# Tuning a minibinder against an AraC-type DNA-binding protein

The surface this binder covers on its target, an AraC-type DNA-binding protein from Belliella, has two parts: an aromatic patch on helices, edged by charged residues, and a mostly polar stretch running from helix into loop. The binder is 66 residues long. All structures and binding effects here are computed, not measured.

Target: MIIKASLNEKYLLIKMGVSEESSNKRSQEVILMALHRFVHVEQRFLNQNFNLANLSIELGLSEEDVNLLFSEEFDLSFDAWLKKSRVEYLISFFYKYGGALSLQEYAKFTGYITIQSMLDDFKSEMGVDFPLPMINKLK

Starting binder: PPLTKEETAAIKKLGVDTYDRLSNSMPPGEEKELRQLVWAMFGAIKDGDDAELRRLNRELIEKYVQ

Structure prediction before any mutation:
């Protein structure tokens, strides 16, 4: 997104004591603080509604710019980062709760809409199947 | 008094159903609080801690079911 600075907009920023560069830098700092809060404090990746489209809206960035932000901050595309983060948490969650939870519960509380998408991501990241036999023994 | 398997399953279901009903429509900070409450209930179930599970179930009902 290329910002087209109108003469009136620049004049207002100067009159208020805010330079164009200082305003842009502050906006980037606010975006980075919001991202840190969303990811590390609120852990929104564990929610099914956390996706590229919704994050784009929340940050006020295009989806392309969100991917650039994630590439710069995490060295991953948004989708790759999301998969890695959810699977890492799924591993921790399974280690803690084991057979006490069903597959549907594991999917729901790690942000997956379907069991199959969770199982596919786990296999993609870990190279092995999620431990279905232990869970399938529960009636 | 100990919870039966049926009572434990019902309490777990209430927690999961409450999360499923509310999580997509609540603010992220509130969603995290509800998620952590249900996770604590899972922990109490795994540990067989019926007193804690009853306490958490009361909290769930008071804050989110009514």
């Amino acid at each position: 997104m290329i910002i087209k600075a109108s003469l009136n907009e620049k004049y207002l920023l100067i009159k208020m004591g805010v330079s164009e560069e200082s305003s842009n830098k502050r906006s980037q700092e606010v975006i980075l603080m919001a991202l840190h809060r969303f990811v590390h404090v609120e852990q929104r990746f564990l929610n099914q509604n956390f996706n590229l489209a919704n994050l784009s809206i929340e940050l006020g960035l295009s989806e392309e710019d969100v991917n650039l932000l994630f590439s710069e901050e995490f060295d991953l595309s948004f989708d790759a980062w999301l998969k890695k983060s959810r699977v890492e948490y799924l591993i921790s969650f399974f280690y803690k709760y084991g057979g006490a939870l069903s597959l549907q519960e594991y999917a729901k509380f790690t942000g997956y809409i379907t069991i199959q998408s969770m199982l596919d991501d786990f296999k993609s990241e870990m190279g092995v199947d999620f431990p279905l036999p232990m869970i399938n023994k529960l009636k | 008094p100990p919870l039966t398997k049926e009572e434990t399953a019902a309490i777990k279901k209430l927690g999961v159903d409450t999360y499923d009903r509310l999580s997509n429509s609540m603010p992220p900070g509130e969603e995290k609080e509800l998620r952590q409450l249900v996770w604590a209930m899972f922990g109490a179930i795994k540990d067989g801690d019926d007193a804690e599970l009853r306490r958490l179930n009361r909290e769930l009902i008071e804050k989110y079911v009514q």

The binder's second helix lays V38, W39 and F42 on the patch around target F93, Y97 and F109, while its E31, K32 and R35 hydrogen-bond to the stretch from target V41 to N47. On its first helix, K12 and D20 form salt bridges with target E105 and K108.

## 1. Position 39

The first mutant changes W to M at position 39, and predicted binding is improved. The tryptophan lies against target L46, Y89, F93 and F109. Methionine keeps Y89, F93 and the backbone hydrogen bond to target Y97, while binder R35 now reaches target F109. A slimmer side chain may let its neighbours settle better. M39 is carried forward.

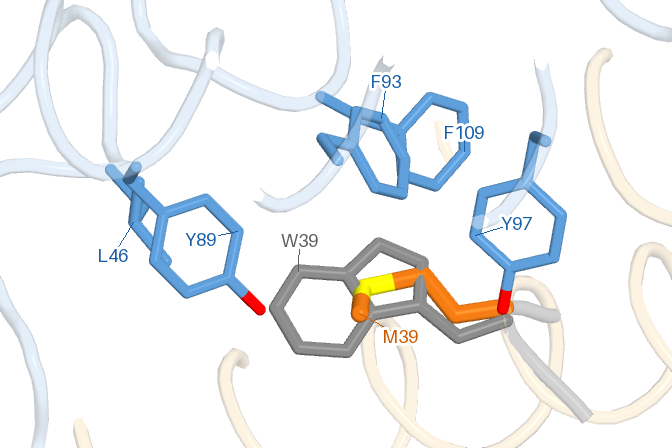
W to M at position 39 among target L46, Y89, F93, Y97 and F109, with the old side chain gray, the new one orange and target residues blue. Only one of the repeated predictions is pictured each time, with dashes for its possible hydrogen bonds; the text follows the consensus of the predictions, so the two can differ.

## 2. Position 43

G to A at position 43 is expected to reduce affinity relative to the best design so far. Both residues only graze target Y97, so the contacts do not explain the loss. Glycine stays for now.

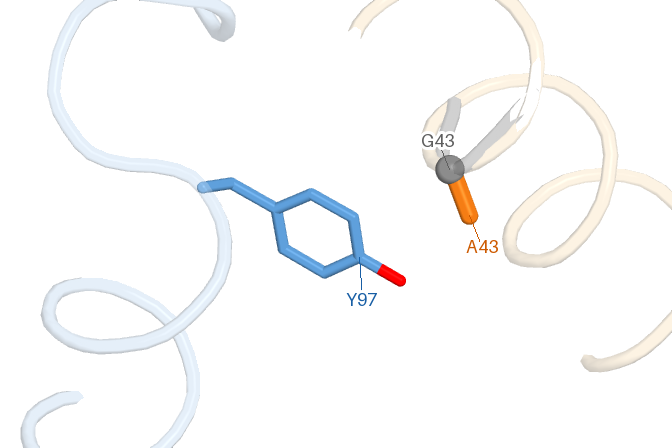
G to A at position 43, beside target Y97.

## 3. Positions 19 and 46

With Y to T at position 19 and K to E at position 46, predicted binding is sharply reduced. Y19 rests on target K108 and F109, and K46 on K96 and Y97. The mutant cannot be placed reliably, but losing a ring or reversing a charge could each be responsible. Both mutations are dropped.

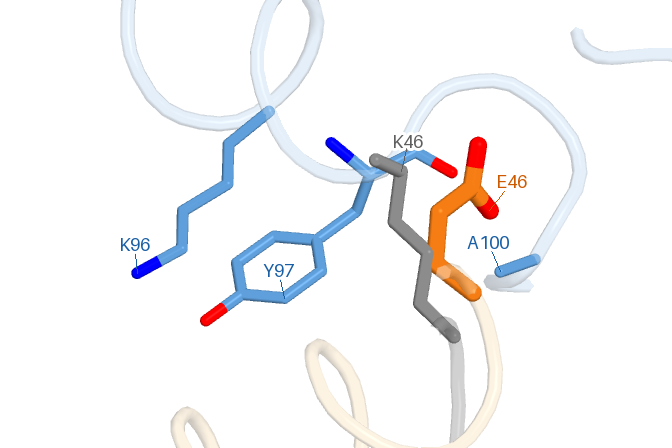
K to E at position 46, with target K96, Y97 and A100.

## 4. Positions 39 and 43

Combining M to I at position 39 with G to A at position 43 outperforms the best design so far in silico. Isoleucine gives up target Y89 and the backbone bond to Y97, keeps F93 and gains F109. A43 now sits against target Y97.

Only position 39 separates this from mutant 2, so isoleucine makes the difference when alanine is present. Its compact shape may bring the helix close enough for A43 to pack. Both mutations are kept.

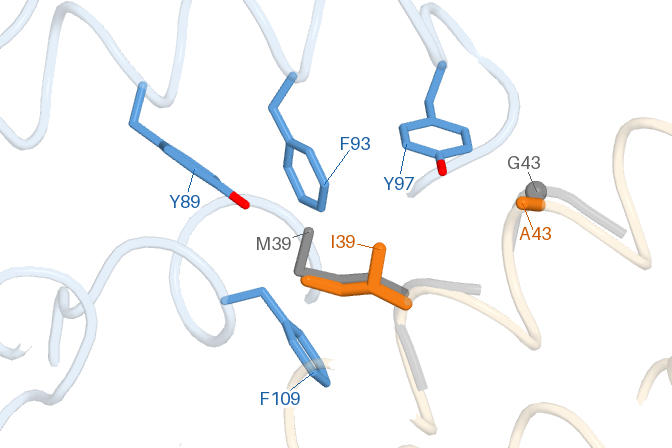
M to I at position 39 and G to A at position 43, with target Y89, F93, Y97 and F109.

## 5. Positions 39 and 42

I to A at position 39 plus F to Y at position 42 underperforms badly in silico and is discarded. No dependable pose emerges. Alanine probably leaves a gap by target F93 and F109, while tyrosine may push a hydroxyl into the nonpolar site that F42 fills between F93, Y97, L101 and F109.

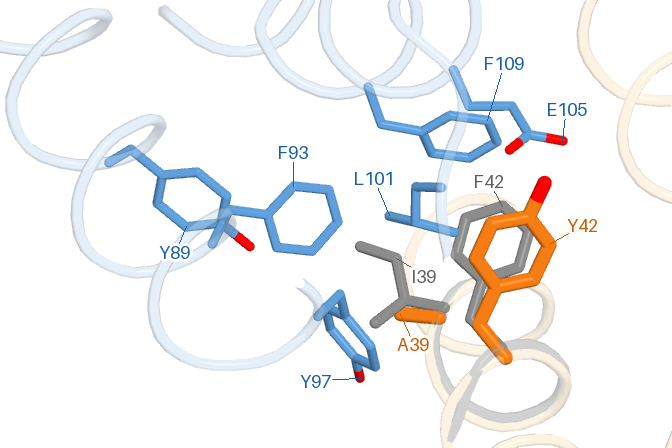
I to A at position 39 and F to Y at position 42, overlaid on the earlier pose near target F93, Y97, L101 and F109.

## 6. Positions 31 and 32

For E to Q at position 31 with K to H at position 32, predicted binding is improved. Q31 holds target N47 as the glutamate does. H32 keeps the lysine's hydrogen bond to the target V41 backbone, adds one to the E42 backbone and touches Q43. Binder R35 also gains bonds to the target Q43 backbone and N47.

The richer polar network plausibly explains the gain, though neither mutation is tested alone. This becomes the best design so far.

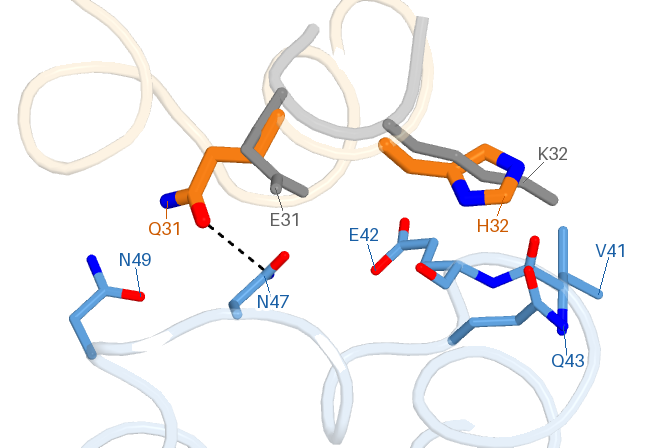
E to Q at position 31 and K to H at position 32, facing target V41, E42, Q43 and N47.

## 7. Positions 38 and 39

V to S at position 38 and I to F at position 39 are expected to reduce affinity greatly. S38 still touches target F109, and F39 adds Y89 and the backbone bond to Y97, but binder V16 and R35 both lose F109. The ring may crowd the site, or serine may cover F109 poorly. Neither is retained.

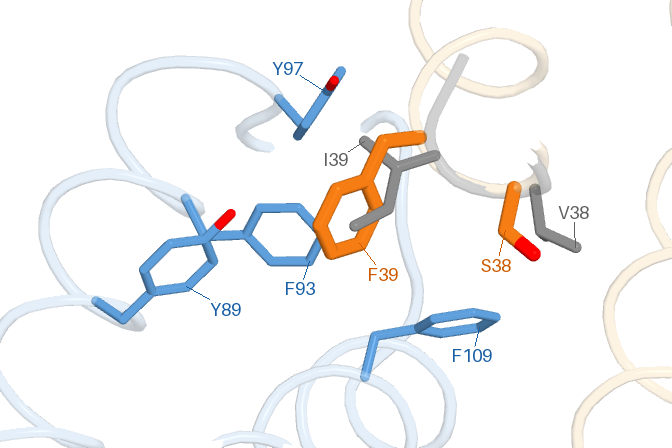
V to S at position 38 and I to F at position 39, with target Y89, F93, Y97 and F109.

## 8. Positions 31 and 32

Predicted binding falls steeply with Q to D at position 31 and H to M at position 32. The shorter D31 still bonds to target N47 but no longer packs there, and methionine cannot replace histidine's hydrogen bonds. Binder R35 abandons target E42, Q43 and N47 for Y89 and the F109 backbone, apparently a poor trade. Q31 and H32 stay.

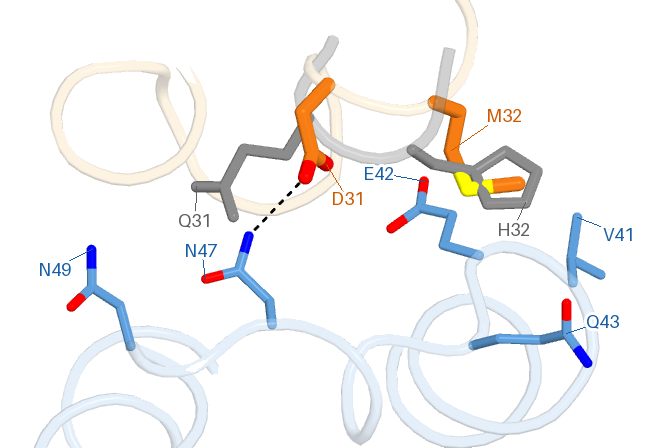
Q to D at position 31 and H to M at position 32, near target V41, E42, Q43 and N47.

## 9. Position 42

F to I at position 42 underperforms by a wide margin in silico. Isoleucine keeps target L101 and F109 but misses F93 and Y97. Despite some new packing elsewhere, binder K12 and R35 lose bonds to the target backbone at A100 and E42. Hydrophobicity alone seems insufficient without the ring's reach, and F42 remains.

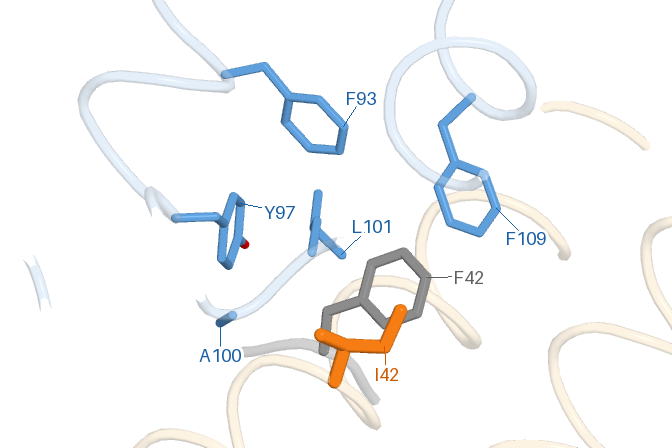
F to I at position 42, among target F93, Y97, L101 and F109.

## 10. Positions 20 and 42

Changing D to E at position 20 and F to D at position 42 leaves predicted binding greatly reduced, so neither is adopted. The model finds no convincing complex. Glutamate could in principle preserve the salt bridge to target K108, which makes a charge in the nonpolar site of F42 the likelier cause.

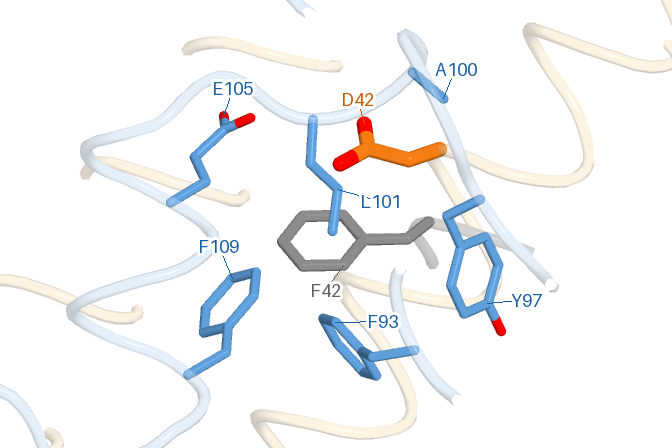
F to D at position 42, with target F93, Y97, L101, E105 and F109.

## 11. Position 42

On its own, F to K at position 42 is expected to reduce affinity severely, and its placement is uncertain. Although target E105 is nearby, lysine presumably cannot replace the ring's packing against F93, Y97, L101 and F109. The phenylalanine stays.

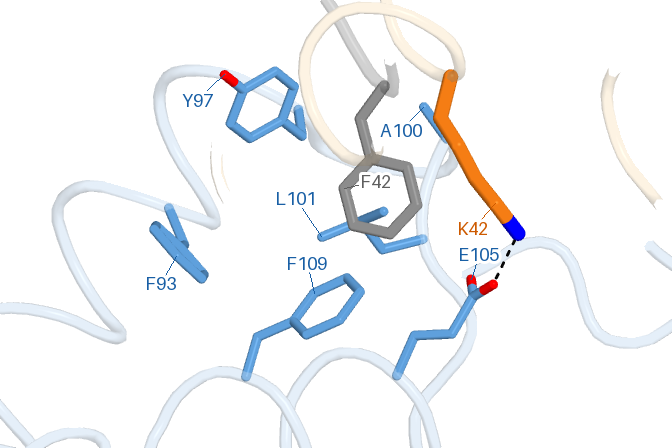
F to K at position 42, with target F93, Y97, L101, E105 and F109.

## 12. Positions 28 and 35

The mutant carrying P to H at position 28 and R to I at position 35 does far worse in silico and is set aside. No trustworthy pose is available. P28 rests on target R44, while R35 links the polar stretch to L46 and F109. Isoleucine cannot supply arginine's hydrogen bonds, a likely cost, though H28 may contribute.

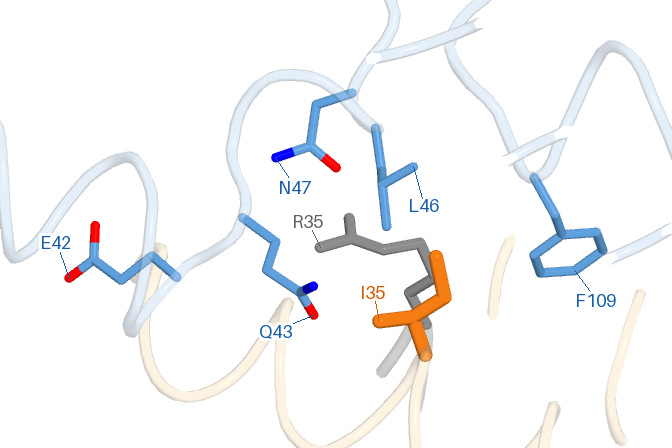
R to I at position 35, with target E42, Q43, L46, N47 and F109.

## 13. Positions 19 and 46

Y to A at position 19 with K to N at position 46 strongly reduces predicted binding. A19 merely brushes target F109, which the tyrosine covers, while N46 still meets Y97. Binder N24 and Q31 lose their bonds to target Q48 and N47. The missing ring is a reasonable suspect, but position 46 is not cleared, and both revert.

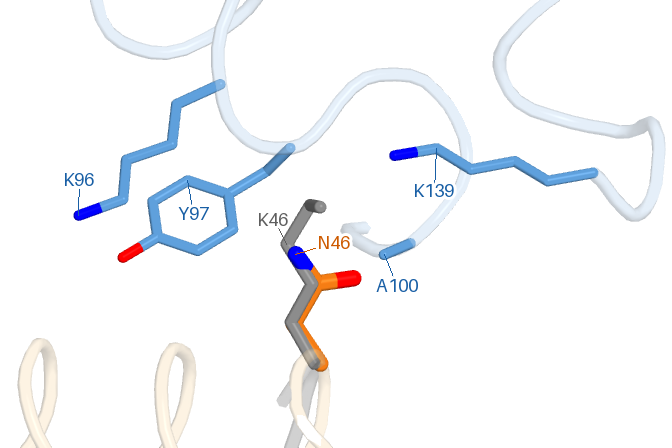
K to N at position 46, near target K96, Y97 and A100.

## 14. Positions 24 and 29

After N to W at position 24 and G to H at position 29, predicted binding is essentially unchanged. W24, in the binder's loop, keeps the bond to target Q48 and packs against Q48, N49 and I113. H29 leans on target E42, and binder Q31 switches from target N47 to N49. Extra contact at this rim seems to buy little, and the best design so far stands.

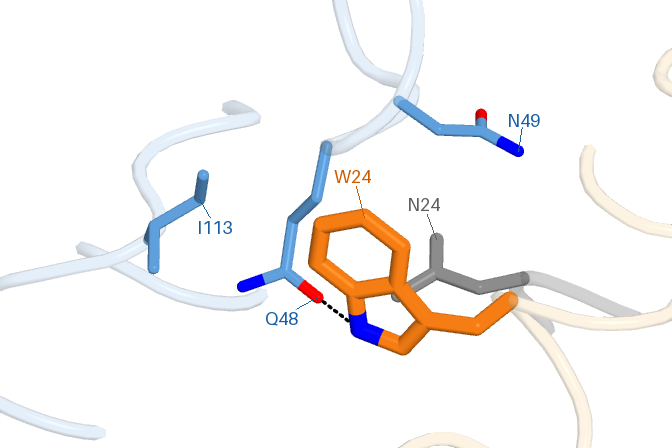
N to W at position 24, with target Q48, N49 and I113.

## 15. Positions 29 and 38

G to N at position 29 together with V to D at position 38 is expected to cost a great deal of affinity. No firm binding mode is found. G29 hardly meets the target, whereas V38 sits on target F109, so a carboxylate against that ring is the more probable problem. The pair is dropped.

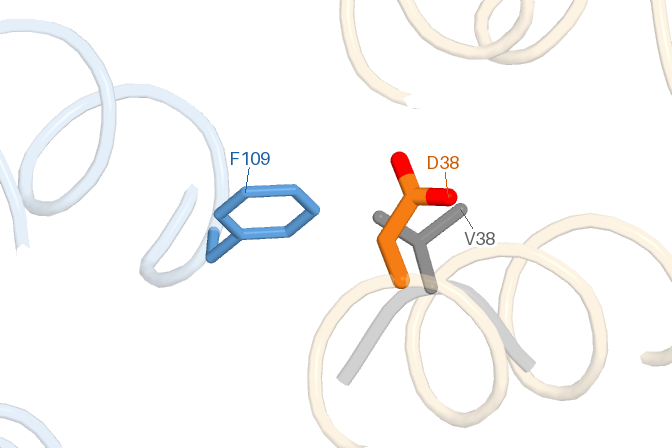
V to D at position 38, beside target F109.

## 16. Positions 20 and 38

With D to P at position 20 and V to A at position 38, the mutant underperforms heavily in silico and is not kept. Its pose is unreliable. Proline cannot form the salt bridge to target K108 and may distort the first helix, while alanine offers target F109 less surface.

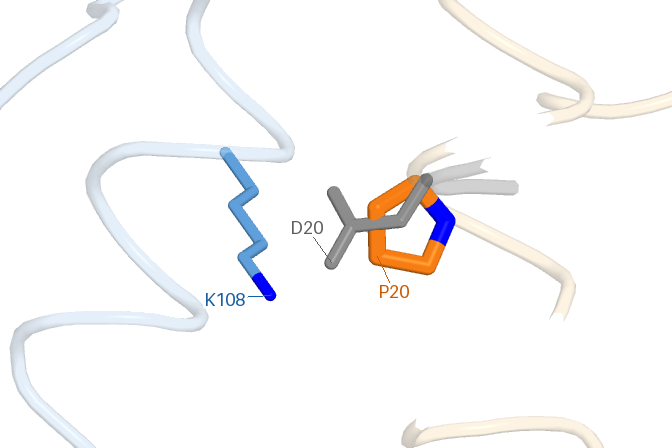
D to P at position 20, overlaid on the earlier pose beside target K108.

## 17. Positions 20 and 46

For D to W at position 20 and K to D at position 46, predicted binding is much reduced, and neither is carried forward. W20 lies against target Q48 and K108 but forfeits the salt bridge. D46 still touches target Y97, with its charge reversed. Either electrostatic change could account for the loss.

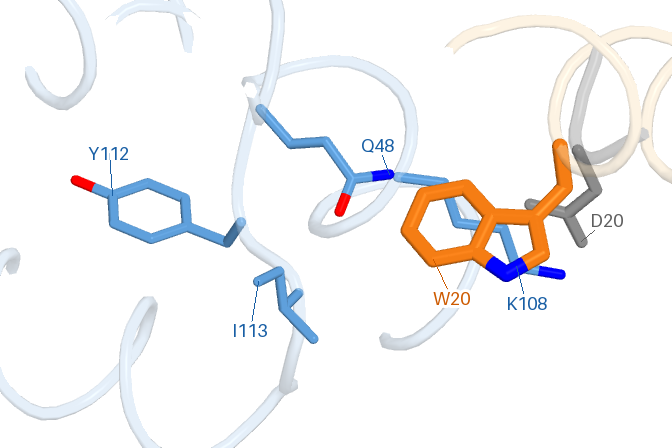
D to W at position 20, with target Q48, K108, Y112 and I113.

## What the target wants

The overall best is mutant 6, which carries Q31, H32, I39 and A43. It far outperforms the starting binder in silico, and its interface is modelled with confidence.

Final binder: PPLTKEETAAIKKLGVDTYDRLSNSMPPGEQHELRQLVIAMFAAIKDGDDAELRRLNRELIEKYVQ

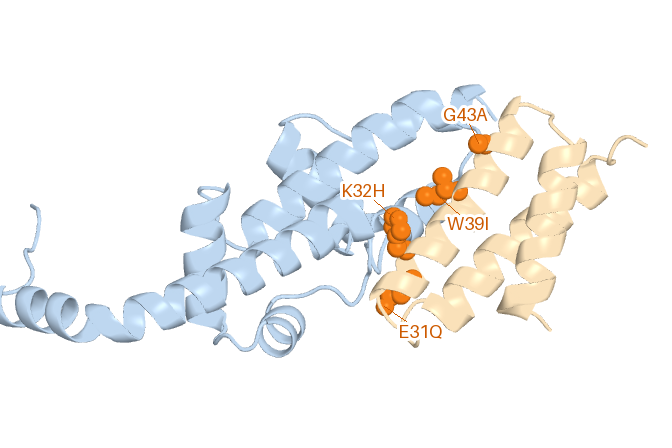
The final complex, with the target pale blue, the binder pale orange and side chains that differ from the start as orange spheres.

On the aromatic patch, the predictions favor phenylalanine at binder position 42, spanning target F93, Y97, L101 and F109. Next to it they favor a medium-sized hydrophobic residue at 39, with isoleucine doing best when paired with A43. Along the polar stretch, they favor the hydrogen-bonding set of Q31, H32 and R35, aimed at target N47 and the backbone from V41 to Q43.

They also support keeping binder Y19 and V38 on target F109, D20 opposite K108, and K46 against Y97, although these positions are only changed in pairs. The things to avoid are a charged or smaller side chain at 42 and, more tentatively, polar residues at 38, large rings at 39 and side chains that cannot hydrogen-bond at 32 or 35.